The target is a MarR family winged helix-turn-helix transcriptional regulator from Streptomycetaceae.

Target sequence: MTGEDLLRLLVRTQIHLWEAADSALRDTHDLPLARYLPMRVIEQVPDCRIQDIAEQLAITNSGASQAVDKIERSGHAQRRPNPTDRRSSVVELTASGRELLDAAAKTLDQEMRRNLKVLPETARRQMADSLEALLAPLPD

Starting nanobody, numbered sequentially along the chain: EVQLVESGGGLVQAGGSLRLSCVASGIRISSLLMAWYRQPPGNERDWVATIFVKSTRYADSVKGRFTVSRDNAKNTLYLQMNSLEPEDTATYYCWDVFKRIWGQGTLVTVSS

Predicted starting complex, target first:
Amino acid sequence: MTGEDLLRLLVRTQIHLWEAADSALRDTHDLPLARYLPMRVIEQVPDCRIQDIAEQLAITNSGASQAVDKIERSGHAQRRPNPTDRRSSVVELTASGRELLDAAAKTLDQEMRRNLKVLPETARRQMADSLEALLAPLPD
Amino acid sequence: EVQLVESGGGLVQAGGSLRLSCVASGIRISSLLMAWYRQPPGNERDWVATIFVKSTRYADSVKGRFTVSRDNAKNTLYLQMNSLEPEDTATYYCWDVFKRIWGQGTLVTVSS
Repeated sequence: MTGEDLLRLLVRTQIHLWEAADSALRDTHDLPLARYLPMRVIEQVPDCRIQDIAEQLAITNSGASQAVDKIERSGHAQRRPNPTDRRSSVVELTASGRELLDAAAKTLDQEMRRNLKVLPETARRQMADSLEALLAPLPD
Repeated sequence: EVQLVESGGGLVQAGGSLRLSCVASGIRISSLLMAWYRQPPGNERDWVATIFVKSTRYADSVKGRFTVSRDNAKNTLYLQMNSLEPEDTATYYCWDVFKRIWGQGTLVTVSS
């Protein structure tokens, strides 16, 4: 298998799993995965800023800001000015945002378990190890 | 300007324990995916453990002996190393996976 073949398999696999997760969240919670993931980052990162969302999701600061705008408009998050750094804001979930996130997380977990069932536990572990190895620093 | 700084290394006898720390300067620890690596003398860096949010994974050689954890209030990543063996002798590095930055390393020497 060539490096290009492997890359194309990775891309198609990511797209497949994304679409499965996205469909499950949209069907049950009217919540796109593209909105769910920023909400999860806001919950997990203390004093979360736009640049934290962008970094964790590998998207632009502009894309992260637009995602937060949508989450705010739905009443699930709010920006607050950062009193120690006027160039940034802190993003936090509202009470309804936390409730939605918790419910959506259960749906996502169920859907991902369904999709990964085709792999034995050893294969899932080897896949996680391999993906992390690909993220390791390259040798000099 | 983010820098990672490891500490807690030293000389310990086989069977002993050490706890390594990694702190991030210049920003809060915001990274959800962090890892520990080690470089034995004269060898390449080997993966030791990873933490993604609350999920941890370990190299087979350290399972049951090492525990990775983080304290977000202190902006600190930890590696608790128990039942140390001479084969654990290495310079230990923390790695911020998404920022792609290393710490400077802390030396652990395990004597027989």

All structures and outcomes described here are computed predictions, not laboratory measurements.

## Design 1

The binder's Ser30 changes to Met, Val97 to Leu and Lys99 to Arg. Ser30, in CDR1, hydrogen-bonds to target Asp52 and, through backbone, to Gln56. In CDR3, Val97 rests against target Leu135 and Lys99 forms a salt bridge with Glu55.

The design outperforms the starting nanobody in silico and becomes the reference. Leu97 and Arg99 keep their predecessors' partners, while Met30 only grazes Gln56. Binder Arg28 moves its salt bridge from target Asp47 to Asp52, so replacing Ser30 may free that carboxylate for a charged partner.

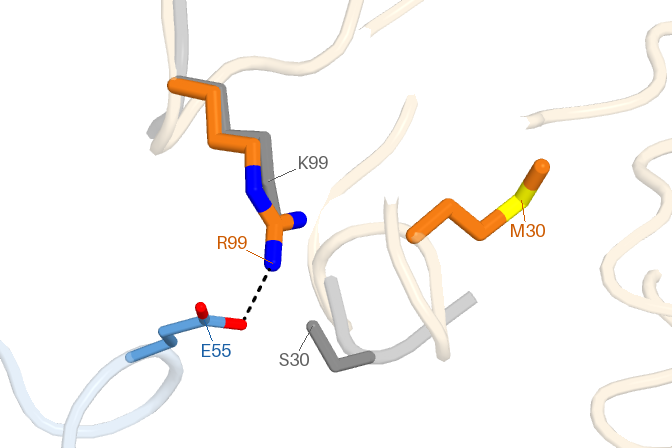
Ser30 to Met and Lys99 to Arg with target Glu55, the old binder overlaid on the new pose (old side chains gray, new orange, target residues blue). Throughout, dashed lines are the polar contacts of just the one model drawn; the text follows the consensus of the predictions, so the two can differ.

## Design 2

The binder substitutions are Ser31 to Thr, Trp95 to Asp and Leu97 to Ala. Ser31 brushes target Gln56. Trp95 hydrogen-bonds to the backbone of target Leu135 and lies against Ala136 and Pro137, while Leu97 contacts Leu135.

Predicted binding is far weaker, and no reliable pose emerges. Asp and Ala probably leave too little nonpolar surface to cover this hydrophobic patch.

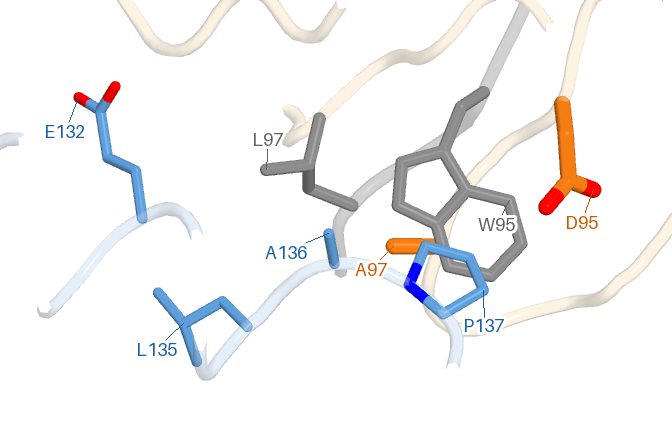
Trp95 to Asp and Leu97 to Ala near target Glu132, Leu135, Ala136 and Pro137.

## Design 3

Binder Ile29 changes to Val, Ser31 to Asn and Thr50 to Met. Ile29 contacts target Val45, and Ser31 sits at the edge of Gln56. Thr50, in CDR2, hydrogen-bonds to target Glu132.

This design underperforms the reference by a wide margin in silico, and its placement is uncertain. Met lacks the hydroxyl that suits Glu132, and Val shortens the reach toward Val45; either could contribute.

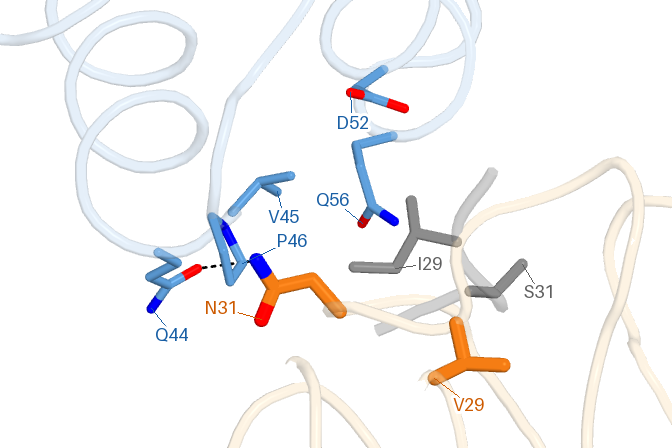
Ile29 to Val and Ser31 to Asn near target Gln44, Val45 and Gln56.

## Design 4

Here binder Arg28 changes to Pro, Thr50 to Leu and Arg57 to Tyr. Arg28 pairs with target Asp52, lies along Arg49 and hydrogen-bonds to the backbone of Pro46 and Asp47. Thr50 bonds to target Glu132, and Arg57, also in CDR2, forms salt bridges with Asp129 and Glu132.

Predicted binding is much weaker, with no dependable pose. The likely cause is the removal of complementary charges and hydrogen-bond donors from separate acidic sites.

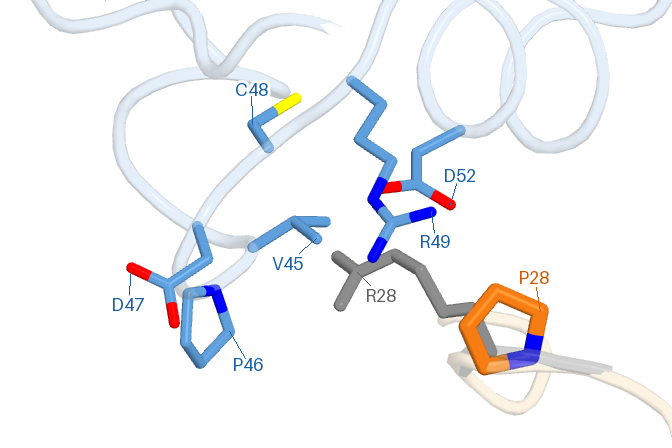
Arg28 to Pro, overlaid on the reference pose near target Pro46, Asp47, Arg49 and Asp52.

## Design 5

Binder Leu32 to Val accompanies Thr50 to Asn and Arg57 to Tyr. Leu32, in CDR1, meets target Gln56 through packing and a backbone hydrogen bond. Thr50 and Arg57 engage the helix bearing target Asp129 and Glu132.

In silico, the design greatly underperforms and cannot be placed reliably. Asn and Tyr can donate hydrogen bonds, but neither supplies the positive charge this acidic helix appears to favor. The shorter Val32 may add to the loss.

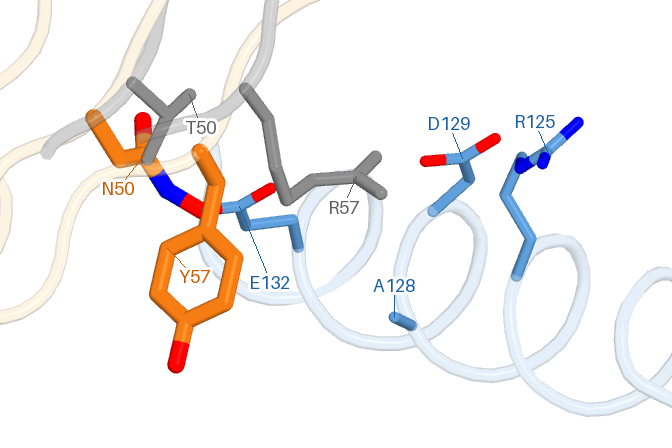
Arg57 to Tyr and Thr50 to Asn near target Ala128, Asp129 and Glu132.

## Design 6

The binder's Ile29 changes to Tyr, Leu97 to Gln and Arg99 back to Lys. The outgoing residues contact target Val45, Leu135 and Glu55, respectively.

Predicted binding is weaker than for the reference. All three partners are retained, and Gln97 adds a hydrogen bond to the Leu135 backbone. However, binder Arg28 and framework Asn72 lose contact with target Pro46, and binder Trp95 loses Ala136. The bulky Tyr29 may disturb the fit around Pro46.

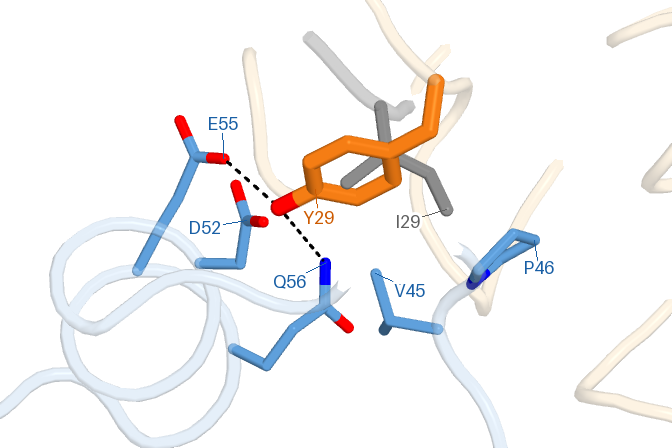
Ile29 to Tyr near target Val45, Pro46 and Gln56.

## Design 7

The binder substitutions are Val53 to Tyr, Leu97 to Asp and Arg99 to Leu. Val53, in CDR2, rests on target Gln44, Leu97 contacts Leu135, and Arg99 pairs with Glu55.

The design underperforms in silico. Tyr53 reaches target Arg40 as well as Gln44, but Asp97 scarcely meets Leu135 and Leu99 has no stable partner. Losing the salt bridge and placing a charge beside a nonpolar residue plausibly outweigh the added packing.

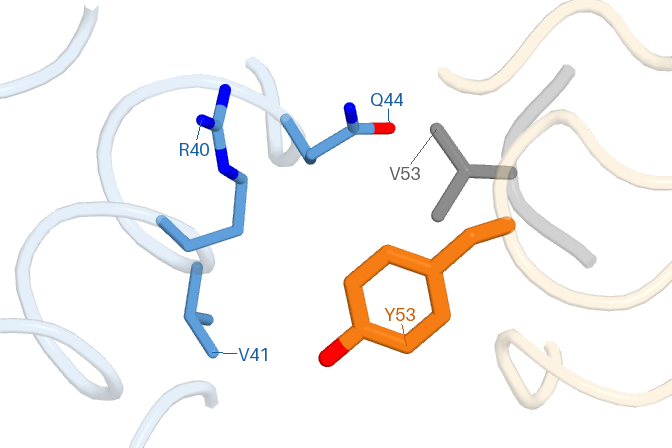
Val53 to Tyr near target Arg40, Val41 and Gln44.

## Design 8

Binder Leu32, which lies against target Gln56, changes to Trp. Arg57, the binder's partner for target Asp129 and Glu132, changes to Met.

Predicted binding is far weaker, and the pose is unresolved. Met has much of arginine's length but cannot form salt bridges, while Trp may be too large for its site. The two effects cannot be separated.

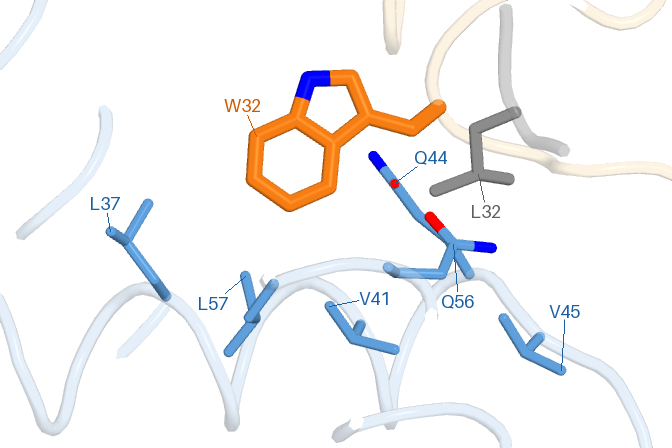
Leu32 to Trp near target Val41, Gln44, Val45 and Gln56.

## Design 9

In the binder's CDR2, Val53 changes to Ile and Lys54 to Ser. Val53 contacts target Gln44, whereas Lys54 has no persistent partner.

Predicted binding is stronger, and this design becomes the reference. Ile53 spans target Arg40 and Gln44, and Ser54 hydrogen-bonds to Arg40. Binder Leu32 gains target Val41, although Leu97 loses Leu135. Extra packing and the removal of a positive charge near Arg40 may both help.

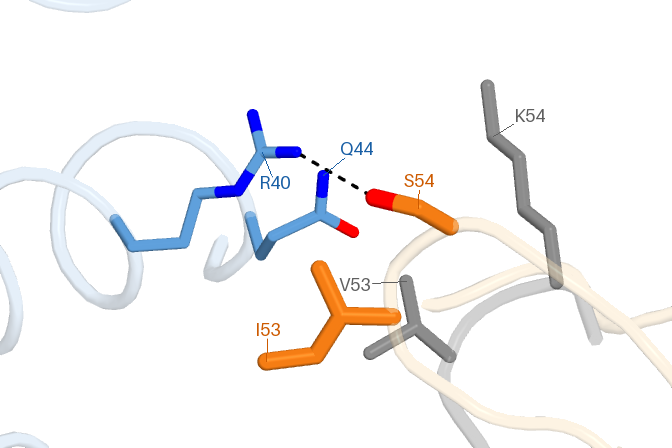
Val53 to Ile and Lys54 to Ser beside target Arg40 and Gln44.

## Design 10

Binder Leu32 changes to Val, Ile53 to Leu and Arg57 to Lys. Leu32 sits among target Val41, Gln44 and Gln56, and Ile53 covers Arg40 and Gln44. Arg57 contacts target Ala128 and pairs with Asp129 and Glu132.

Although each substitution is conservative, the design underperforms severely in silico and yields no trustworthy pose. Shape may matter here: Lys keeps the charge but lacks arginine's broad guanidinium group, and Val and Leu alter the nonpolar fit.

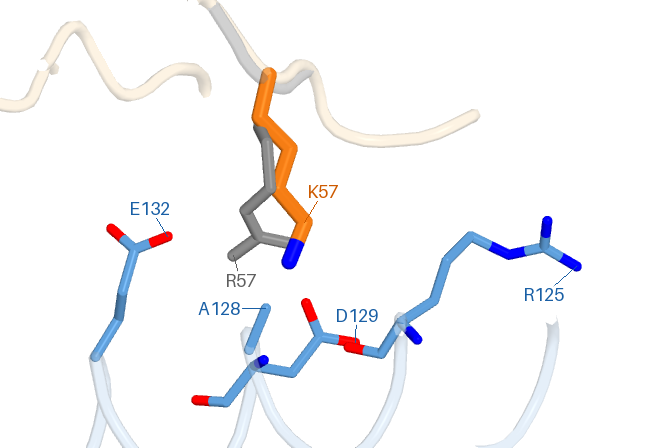
Arg57 to Lys, overlaid on the reference pose near target Ala128, Asp129 and Glu132.

## Design 11

The binder's Ile29 changes to Met, Leu33 to Tyr and Tyr58 to Gly. Ile29 contacts target Val45, while Leu33 in CDR1 and Tyr58 in CDR2 have no lasting contact with the target.

The design outperforms the reference in silico and replaces it. Met29 still meets Val45, and Tyr33 and Gly58 remain without steady partners. Binder Arg57 gains a hydrogen bond to the backbone of target Ala128, perhaps through an adjustment next to Gly58. The contacts do not reveal which substitution helps.

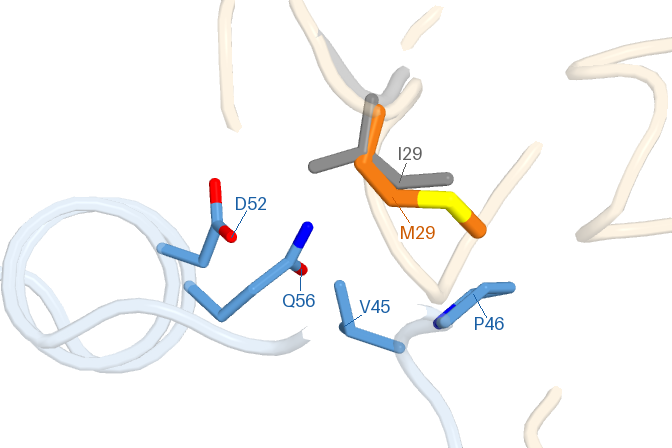
Ile29 to Met near target Val45, Pro46 and Gln56.

## Design 12

Binder Arg28 changes to Ser and Ser54 to Arg. Arg28 engages target Asp52, Arg49 and the Asp47 backbone. In the current reference, Ser54 only skims target Arg40.

Predicted binding is much weaker. Ser28 offers just a hydrogen bond to Asp52, and Arg54 finds no stable partner. Binder Leu32, Ile53 and Arg57 also lose contacts. The missing salt bridge and possible repulsion from Arg40 are plausible causes.

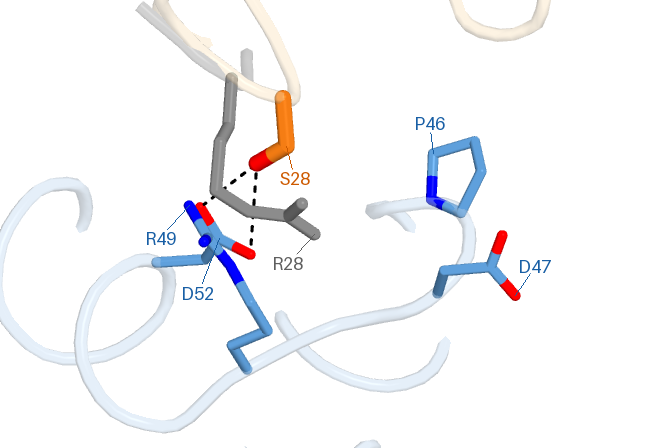
Arg28 to Ser near target Asp47, Arg49 and Asp52.

## Design 13

In CDR1, binder Met30 changes to Leu and Leu32 to Phe. Both make backbone hydrogen bonds with target Gln56, and Leu32 also fits against Val41, Gln44 and Gln56.

The design underperforms by a large margin in silico. These contacts persist, and Phe32 adds target Val45, but binder Ile53 loses Gln44 and Arg57 loses its hydrogen bond to Ala128. The larger ring may push CDR2 out of position, though this is uncertain.

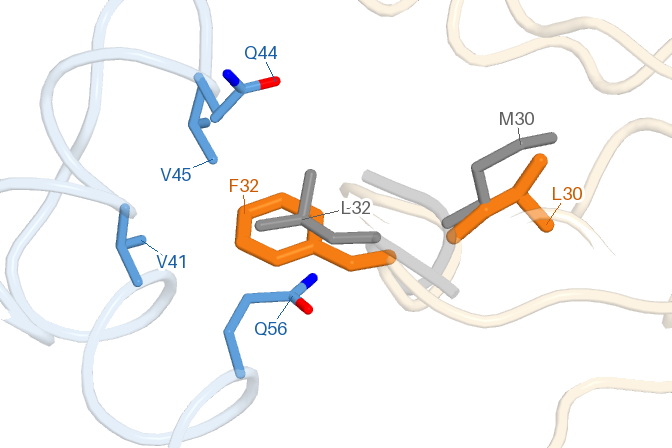
Leu32 to Phe and Met30 to Leu near target Val41, Gln44, Val45 and Gln56.

## Design 14

The binder substitutions are Met29 to Val, Phe52 to Ile and Leu97 to Ile. Met29 contacts target Val45. Phe52, in CDR2, grazes target Glu132, against which Leu97 now rests.

Predicted binding is far weaker. Val29 retains Val45, Ile52 has no steady partner, and Ile97 contacts Leu135. Binder Leu32 loses target Val41, and Arg57 loses its Ala128 hydrogen bond, while Arg57 and Arg100 gain other contacts. These modest changes do not readily explain so large a decline.

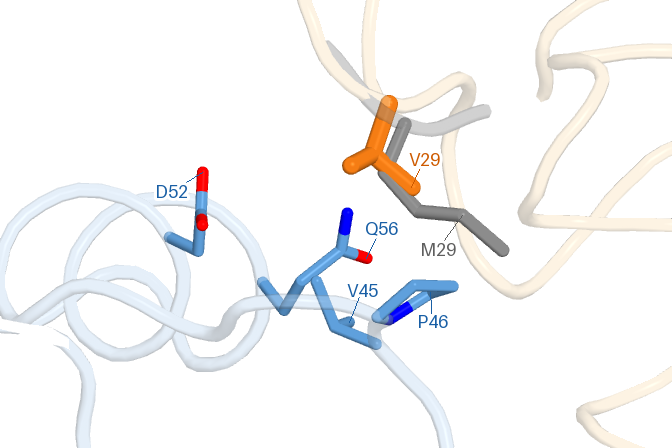
Met29 to Val near target Val45, Pro46 and Gln56.

## Design 15

Binder Leu32 changes to His, Phe52 to His and Ser54 to Asp. Leu32 nestles among target Val41, Gln44 and Gln56, while Phe52 and Ser54 lightly touch Glu132 and Arg40, respectively.

In silico, the design substantially underperforms. The pose shifts: His32 hydrogen-bonds to target Glu55, His52 bonds to Gln56, and Asp54 has no stable partner. Binder Arg28 loses its bond to the Asp47 backbone, and Met29 leaves Val45. The new polar contacts apparently cannot replace the lost nonpolar packing.

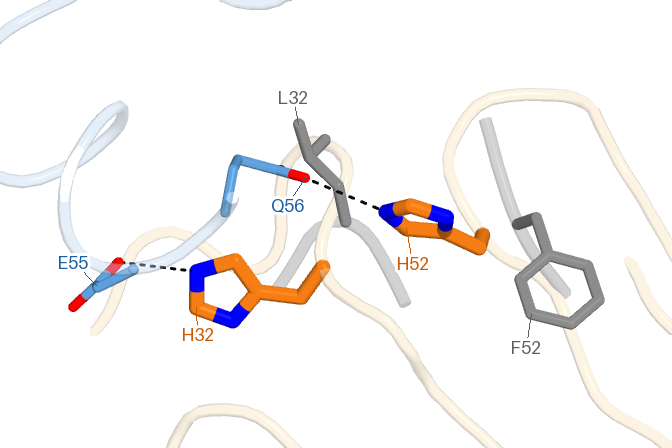
Leu32 to His and Phe52 to His with target Glu55 and Gln56, the old binder overlaid on the new pose.

## The overall best design

Design 11 ranks highest, with a confidently modelled interface and far stronger predicted binding than the starting nanobody. It carries Met29, Met30, Tyr33, Ile53, Ser54, Gly58, Leu97 and Arg99.

Final sequence: EVQLVESGGGLVQAGGSLRLSCVASGIRMMSLYMAWYRQPPGNERDWVATIFISSTRGADSVKGRFTVSRDNAKNTLYLQMNSLEPEDTATYYCWDLFRRIWGQGTLVTVSS

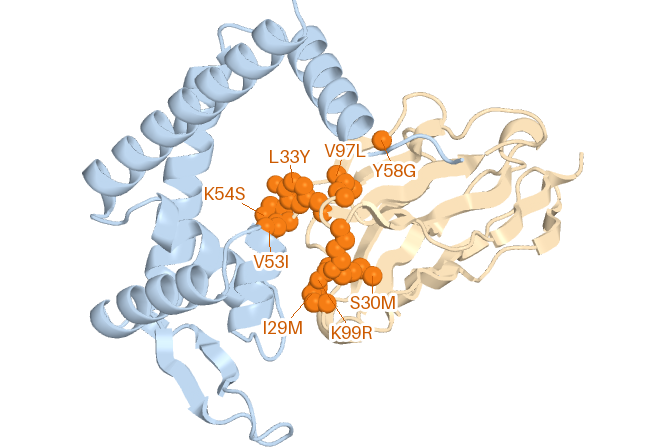
The final complex, with the target pale blue, the binder pale orange and side chains that differ from the start as orange spheres.

## What the target favors

Because substitutions are tested in groups, preferences at single positions are inferences. The predictions favor positive binder side chains at the target's acidic sites: Arg28 at Asp52, Arg57 at Asp129 and Glu132, and Arg99 at Glu55. Binder Thr50 adds a compact hydrogen-bond donor for Glu132.

They also favor closely fitted nonpolar side chains: binder Leu32 against target Val41, Gln44 and Gln56, Met29 against Val45, and Ile53 against Arg40 and Gln44. Binder Trp95 covers target Leu135 to Pro137, with Leu97 nearby. Small, neutral Ser suits binder position 54, beside target Arg40.

The predictions argue against replacing binder Arg28, Leu32, Thr50 or Arg57, since every design that does so fares far worse, even with conservative substitutions. They likewise disfavor acidic residues at binder positions 95 and 97, and added bulk or new hydrogen bonds that come at the expense of existing packing.